A binder for this site on a bacterial nucleoside kinase has to satisfy two kinds of chemistry at once. A loop rich in small and nonpolar residues lies beside a phenylalanine on a helix, offering a greasy surface edged with backbone groups that can form hydrogen bonds. Around it are acidic and basic side chains, which are costly to take out of water unless they find polar partners.

Target sequence: MGVRNYLIEGVSGSGKTSVATELQRRGYNVIHGDRELAYKGDPETGEPLVGAPQAGGGADVGFEHRHHLWNVDKVKSLVADQSHSISFFCGGSRNLRRFIGLFDAIFVLNVDADTVSSRLADRPEDEFAGKPAELDFALRLHATQEDIPKNATGIDATAPLASVVDDILSRCGEHR

The starting design is a 66-residue minibinder: SPKKFRIEVVKYGKHIYVVLVEIKPNGALKDAFWENQPLSDDPKKIDRFIEESKKKAEETARRLNQ

Folding the sequences together gives this model.
């Protein structure tokens, strides 16, 4: 059996970073999409946007979100690498349809709007979604569900972190 | 029903973008047309770019609703 590959999706405030960190602590291979795979590009063609990109959340979070892509060749290479029995890819991209078929399953961290609002409202303003415009954008993404793949398995992400991670691992056939 | 659009003018790094954005019925946003150029110290060059790009965006919106 080669490597099994899973995608963990969710809106900002759903707990993706915490889940990814806990999976790493338990010894699993985790690819942080925003750090390792992401670039800004045209979601229809994959061509990188021109201009000097601004670090972090800019003045127009909607524009940056709609152009947030993953490098497809890097995803393919990481999926083809059989040096790990399980790999978790964490994050979202606007070009998921180009590589969604490479994953054995897709998990979506489900939270309600109040949970997103509460978790993001506690963030320092110097972090993403700590500013009112960024919070408002995150809540719009939650409402539209535009980033949620049709065939994803919903995970109750309102539960304690350890329980959320246990649920994911159970669905991957990992009993411990 | 006809597709709904809005035009965005966005500074991204050292470029200015004019984007025609389709607003899907569920509120999701999709780029339908865009152009960009480098920022300039000449405000008339920027204004002309924005004006001309908006005209192209409006023509595109009409075509997509035919």
């Amino acid at each position: 059996m080669g490597v099994r590959n899973y995608l963990i999706e969710g809106v900002s405030g759903s707990g993706k970073t915490s889940v990814a960190t806990e999976l790493q602590r338990r010894g699993y291979n985790v690819i942080h999409g925003d750090r390792e795979l992401a670039y800004k590009g045209d979601p229809e063609t994959g061509e990188p946007l021109v201009g000097a990109p601004q670090a972090g959340g800019g003045a127009d979070v909607g524009f940056e979100h709609r152009h947030h892509l993953w490098n497809v060749d890097k995803v393919k290479s990481l999926v083809a690498d059989q040096s790990h029995s399980i790999s978790f890819f964490c994050g979202g991209s606007r070009n998921l349809r180009r590589f969604i078929g490479l994953f054995d399953a897709i998990f979506v961290l489900n939270v309600d709007a109040d949970t997103v609002s509460s978790r993001l409202a506690d963030r320092p303003e110097d972090e993403f979604a700590g500013k009112p415009a960024e919070l408002d954008f995150a809540l719009r993404l939650h409402a539209t569900q535009e980033d949620i793949p049709k065939n994803a398995t919903g995970i109750d992400a309102t539960a304690p972190l350890a329980s959320v991670v246990d649920d994911i691992l159970s669905r991957c056939g990992e009993h411990r | 029903s006809p597709k709904k659009f809005r035009i965005e003018v966005v500074k991204y790094g050292k470029h200015i973008y004019v984007v025609l954005v389709e607003i899907k019925p569920n509120g999701a946003l999709k780029d339908a047309f865009w152009e960009n150029q480098p920022l300039s110290d000449d405000p008339k060059k920027i204004d002309r770019f924005i004006e001309e790009s908006k005209k192209k965006a409006e023509e595109t919106a009409r075509r997509l609703n035919q």

The binder meets the site with three strands. On the first, Glu8 forms a salt bridge with target Arg66, Val10 rests against target Asp60 and Phe63, and Tyr12 lies among target Lys40, Leu49, Pro53 and Phe63. On the second, His15 contacts target Val50 and Gly51, Tyr17 hydrogen-bonds to the target's Val50 backbone, and both Tyr17 and Val19 touch target Phe63. On the third, Ala28 meets target Glu146, Asp31 pairs with target Arg66 and His67, and Trp34 covers target Asp42 and Leu49.

All structures here are computed, so every effect on binding is a prediction rather than a measurement.

## Trial 1: Leu29→Gln

With Leu29→Gln on the binder's third strand, predicted affinity rises sharply. Both side chains only graze target Arg66 and Glu146, so the contacts do not explain the gain. An amide may suit these charged surroundings better than a hydrocarbon does. Gln29 is carried forward.

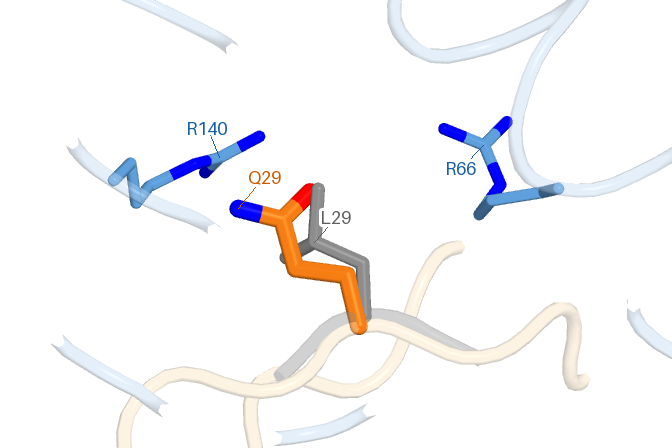
Leu29→Gln near target Arg66 and Arg140, with the old side chain in gray, the new one in orange and target residues in blue. Only one of the repeated predictions is pictured each time, with dashes for its possible hydrogen bonds; only those that persist from model to model count as bonds in the text.

## Trial 2: Glu8→Ser

The first-strand replacement Glu8→Ser comes out far behind the best design so far in the prediction. Glutamate sits close to the like charge of target Asp60 but forms a salt bridge with target Arg66. Serine hydrogen-bonds to that aspartate and gives up the bridge. The charge pair is apparently worth more than the relief from repulsion, and Glu8 stays.

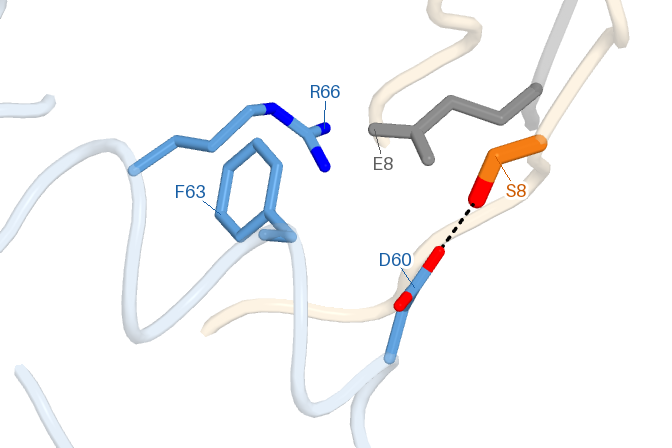
Glu8→Ser with target Asp60, Phe63 and Arg66.

## Trial 3: Gly13→Ala and Gly27→Met

Combining Gly13→Ala in a binder loop with Gly27→Met on the third strand is predicted to be very damaging. Ala13 settles against target Gly51 and Ala52, and binder Trp34 gains a hydrogen bond to target Asp42, while Met27 merely brushes target Glu146 and loses glycine's faint contact with target Thr144. These changes hardly account for the loss. Either glycine may permit a backbone shape that larger residues resist, and both are retained.

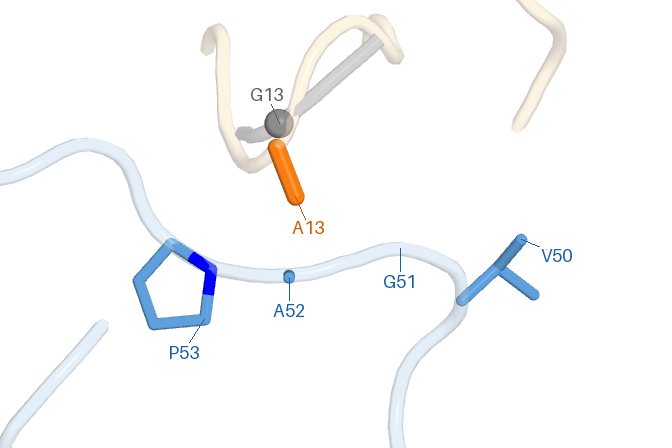
Gly13→Ala beside target Val50, Gly51, Ala52 and Pro53.

## Trial 4: Val10→Tyr and Lys30→Leu

When Val10→Tyr on the first strand accompanies Lys30→Leu on the third, computed binding goes down steeply. The variant cannot be placed reliably on the target, so its contacts are unknown. Val10 fits against target Asp60 and Phe63, whereas Lys30 only skims target Glu44 and Arg66. Crowding by the tyrosine ring is thus plausible, though unproven. Neither replacement is kept.

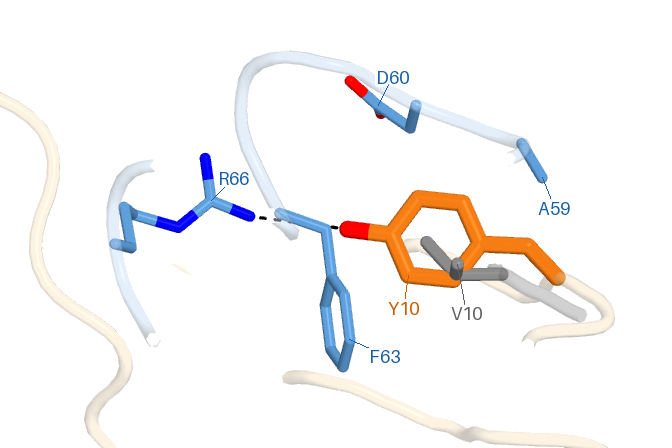
Val10→Tyr with target Ala59, Asp60, Phe63 and Arg66.

## Trial 5: Trp34→Tyr and Asn36→His

The third-strand pair Trp34→Tyr and Asn36→His comes out ahead in the prediction. Tyr34 preserves tryptophan's contact with target Asp42 and adds a hydrogen bond to it, a natural role for a phenolic hydroxyl. His36 lies against target Val50, which asparagine scarcely reaches. Elsewhere, a hydrogen bond appears between the backbones of binder Lys14 and target Gly51. Either replacement could be responsible, and both join the best design so far.

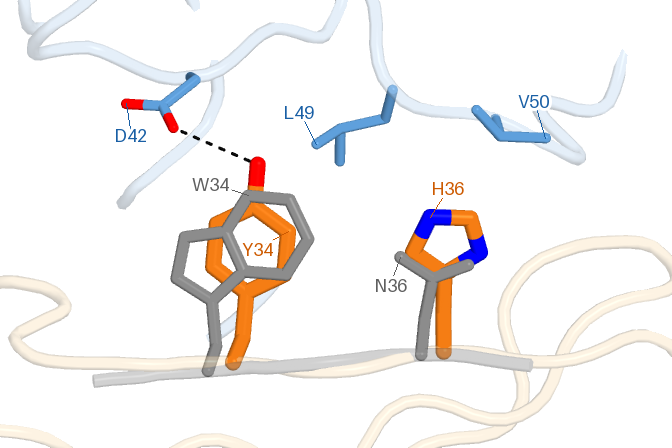
Trp34→Tyr and Asn36→His with target Asp42, Leu49 and Val50.

## Trial 6: Tyr12→Leu and Tyr17→Phe

With Tyr12→Leu on the first strand and Tyr17→Phe on the second, predicted affinity falls greatly. No dependable model of the complex emerges. Beforehand, Tyr12 spans target Lys40, Leu49, Ala52, Pro53 and Phe63, and Tyr17 hydrogen-bonds to the backbone of target Val50. Removing a broad ring from one position and a hydroxyl from the other probably loosens the hold on this loop. Both tyrosines remain.

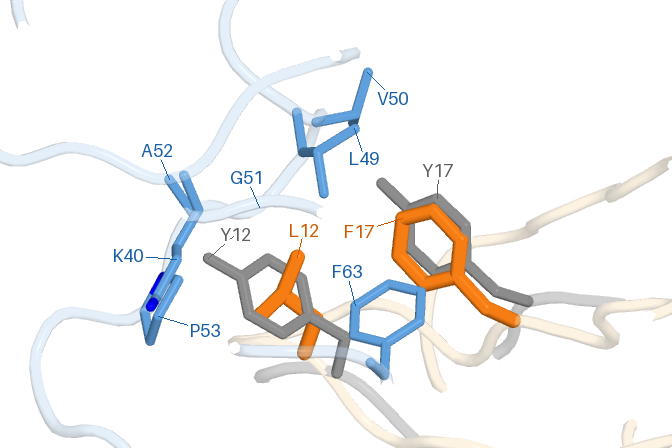
Tyr12→Leu and Tyr17→Phe with target Lys40, Leu49 through Pro53, and Phe63.

## Trial 7: Val21→Tyr

On the second strand, Val21→Tyr is predicted to be damaging. Valine simply rests on target Arg66, while tyrosine also hydrogen-bonds to it and reaches target His67. Further contacts appear, including a hydrogen bond from binder Asn26 to the backbone of target Glu146. However, binder Asp31 loses its salt bridge to target Arg66, and binder Ala28 parts from target Glu146. The new interactions seem to displace more valuable ones, and Val21 is retained.

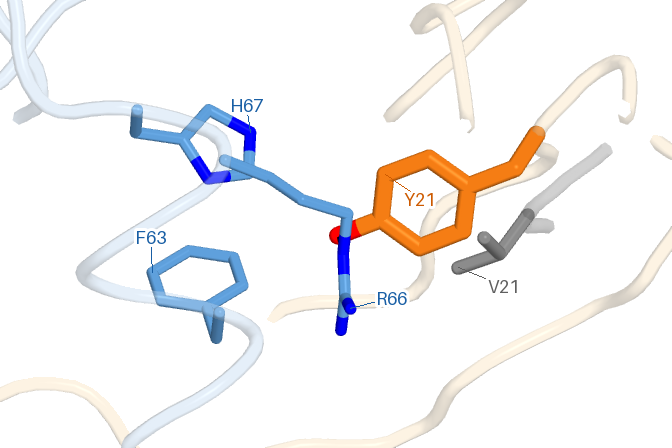
Val21→Tyr with target Phe63, Arg66 and His67.

## Trial 8: Glu8→Met and Lys11→Pro

The first-strand replacements Glu8→Met and Lys11→Pro send computed binding far down. Methionine cannot form the salt bridge with target Arg66, although binder Gln29 gains a hydrogen bond there. Position 11 stays marginal, its light contact shifting from target Gly58 to Ala59. Binder Val10 loses contact with target Asp60, and binder Lys14 loses its backbone bond to target Gly51. The missing charge, distortion of the strand by proline, or both may be at fault. The pair is discarded.

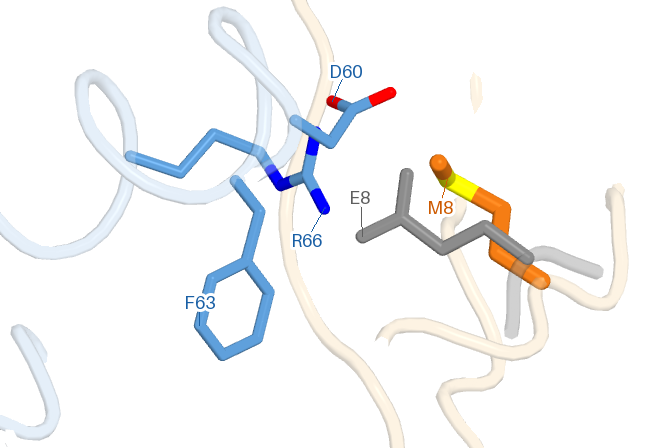
Glu8→Met with target Asp60, Phe63 and Arg66.

## Trial 9: Tyr12→His and His15→Leu

Together, Tyr12→His and the second-strand replacement His15→Leu come out far behind in the prediction. His12 gains a hydrogen bond to target Glu64 but no longer reaches target Lys40 or Pro53. Leu15 touches target Val50 and Gly51 just as histidine does, while the backbone bond from binder Lys14 disappears. Reduced coverage by the smaller, more polar ring is a likely contributor, though it is not tested alone. Neither change is adopted.

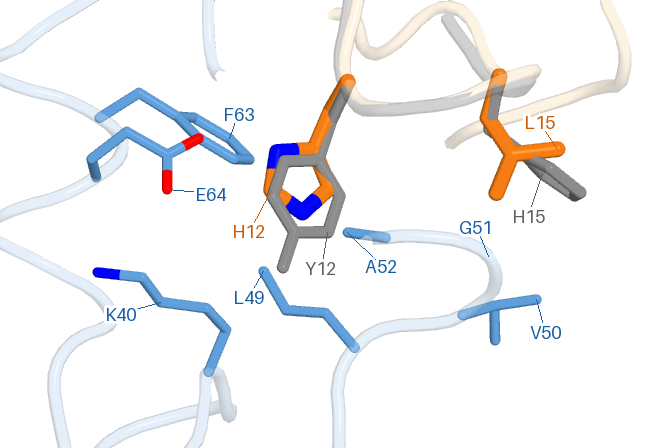
Tyr12→His and His15→Leu with target Lys40, Leu49 through Ala52, Phe63 and Glu64.

## Trial 10: Gln29→Leu and Asp31→Ser

After Gln29→Leu and Asp31→Ser on the third strand, predicted affinity falls sharply. The variant's position on the target is too uncertain to read contacts from. Serine lacks the charge and reach with which Asp31 engages target Arg66 and His67, but restoring leucine also undoes the large gain of the first trial, so the cost of losing aspartate cannot be separated out. Gln29 and Asp31 stay.

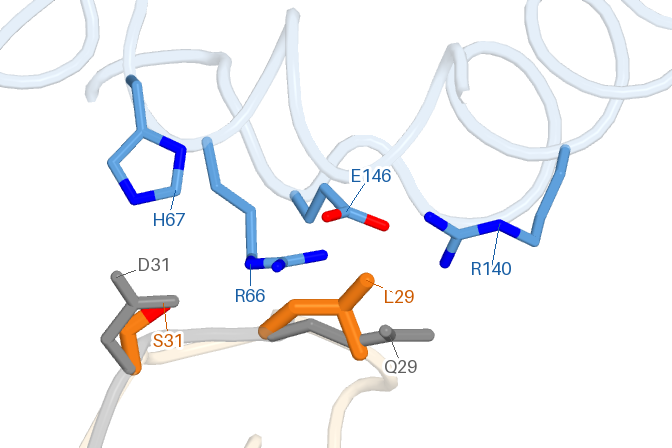
Asp31→Ser and Gln29→Leu, overlaid on the earlier design's pose, with target Arg66, His67, Arg140 and Glu146.

## Trial 11: Tyr12→Phe and Gln37→His

Pairing Tyr12→Phe with the third-strand replacement Gln37→His is predicted to be advantageous. Phe12 keeps all of tyrosine's packing partners and adds target Gly51, while neither residue at binder position 37 makes a lasting target contact. A ring without a hydroxyl may nestle better against this largely nonpolar loop, although an indirect contribution from His37 cannot be excluded. Both are carried forward.

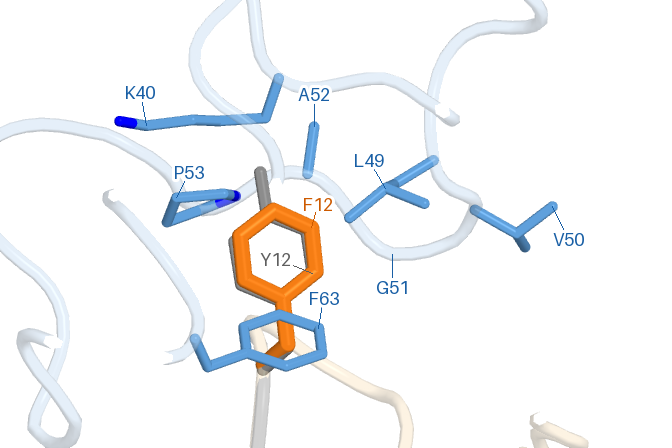
Tyr12→Phe with target Lys40, Leu49 through Pro53, and Phe63.

## Trial 12: Val10→Leu and Phe12→Ile

With Val10→Leu and Phe12→Ile on the first strand, computed binding goes down by a wide margin. Leu10 has the same partners as valine, but Ile12 retains only target Ala52 and Phe63. Binder Lys14 loses its bond to target Gly51, while the backbone of binder Gly27 gains one to target Arg140. The pattern suggests that a compact, branched side chain cannot cover what a flat ring does. Val10 and Phe12 remain.

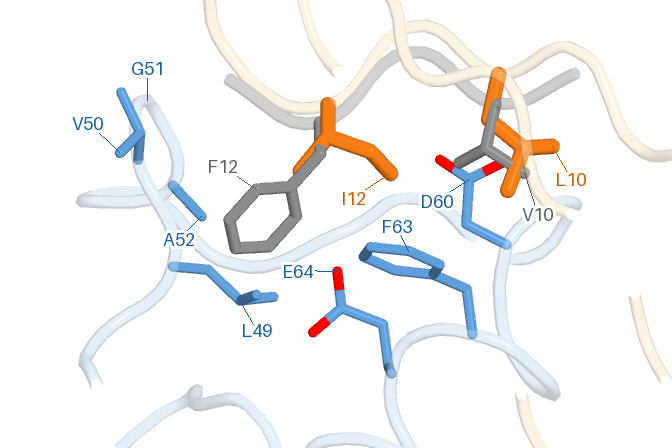
Phe12→Ile and Val10→Leu with target Leu49 through Ala52, Asp60, Phe63 and Glu64.

## Trial 13: Lys14→Val and Tyr17→Phe

The loop replacement Lys14→Val, made with Tyr17→Phe, is predicted to be severely damaging. Phe17 still lies against target Leu49 and Phe63 but cannot hydrogen-bond to target Val50, and Val14 lacks the backbone bond to target Gly51. Binder Phe12 and His15 also slip away from that glycine. Losing these polar anchors plausibly frees the target loop, and neither replacement is kept.

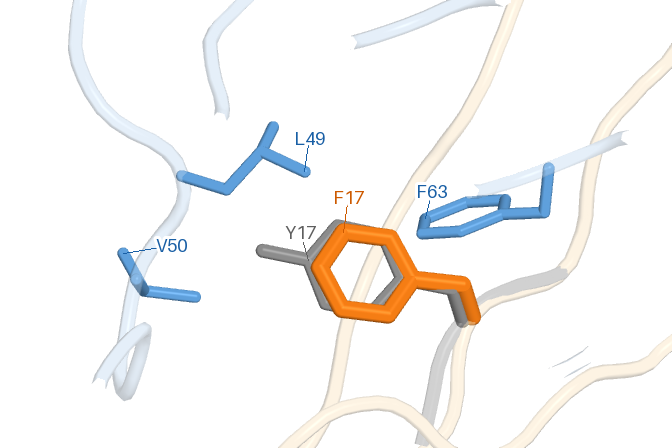
Tyr17→Phe with target Leu49, Val50 and Phe63.

## Trial 14: Arg6→Trp

Arg6→Trp, on the first strand, comes out behind in the prediction. It removes a positive charge near target Arg66, and binder Gln29 gains a hydrogen bond to that residue, but tryptophan finds no stable partner. Farther away, binder Phe12 loses target Ala52, and binder Lys14 and His15 lose their hold on target Gly51. A shift in how the binder sits may outweigh the relieved repulsion. Arg6 stays.

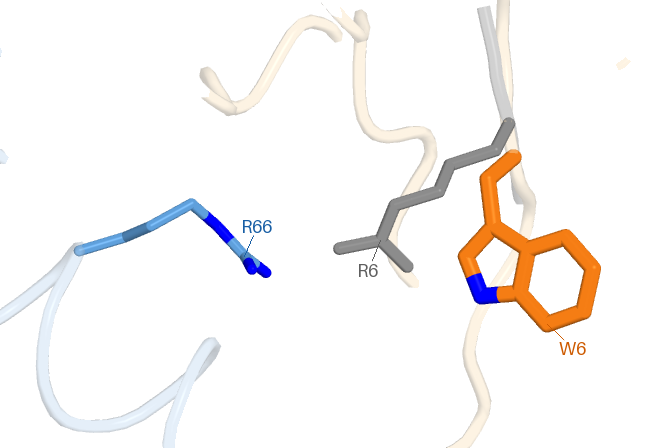
Arg6→Trp with target Arg66.

## Trial 15: Phe12→Tyr and Tyr17→Phe

When Phe12→Tyr and Tyr17→Phe move a hydroxyl from one binder ring to the other, predicted affinity falls. Tyr12 lacks phenylalanine's contacts with target Gly51 and Ala52, Phe17 forfeits the hydrogen bond to target Val50, and binder Lys14 and His15 disengage from target Gly51. Since the composition is unchanged, the hydroxyl's location appears to matter. The exchange is not adopted.

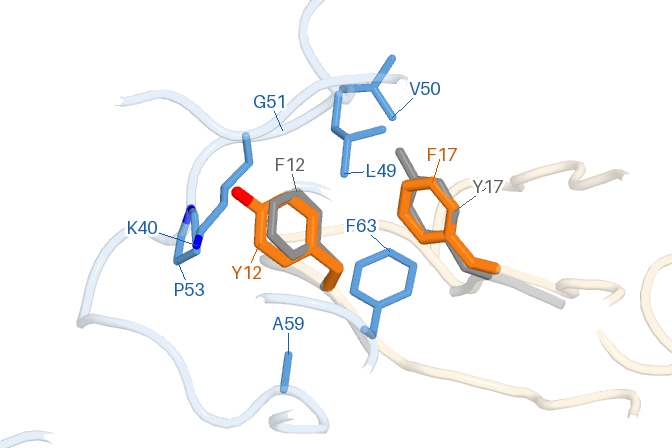
Phe12→Tyr and Tyr17→Phe with target Lys40, Leu49, Val50, Gly51, Pro53, Ala59 and Phe63.

## The resulting design and the target's preferences

The best design overall carries Leu29→Gln, Trp34→Tyr, Asn36→His, Tyr12→Phe and Gln37→His. It comes out far ahead of the start in the prediction, and its interface is modeled with confidence.

Final sequence: SPKKFRIEVVKFGKHIYVVLVEIKPNGAQKDAFYEHHPLSDDPKKIDRFIEESKKKAEETARRLNQ

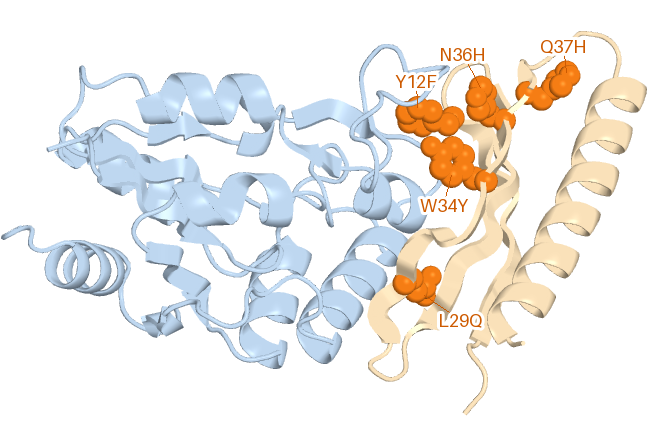
The whole final complex, with the target in pale blue, the binder in pale orange and side chains that differ from the start as orange spheres.

Against the target's Leu49 to Pro53 loop and Phe63, the predictions favor aromatic packing secured by hydrogen bonds to the target backbone. On the binder, this means a broad nonpolar ring at position 12, tyrosine at 17, and a loop that brings the backbone of residue 14 to target Gly51. Compact valines at 10 and 19 support this patch, with Tyr34 bonding to target Asp42 and His36 covering target Val50. Much of this evidence comes from paired replacements, so individual contributions remain inferred.

Around target Arg66, the predictions favor acidic and polar binder residues: glutamate at 8, glutamine over leucine at 29, and probably aspartate at 31, with a small side chain at 21. They disfavor trading salt bridges for hydrogen bonds, shrinking the ring at 12, removing the hydroxyl at 17, or enlarging the glycines at 13 and 27 together. Added contacts or relieved repulsion bring no predicted benefit here when they disturb the arginine's charge partners or the hold on the target loop.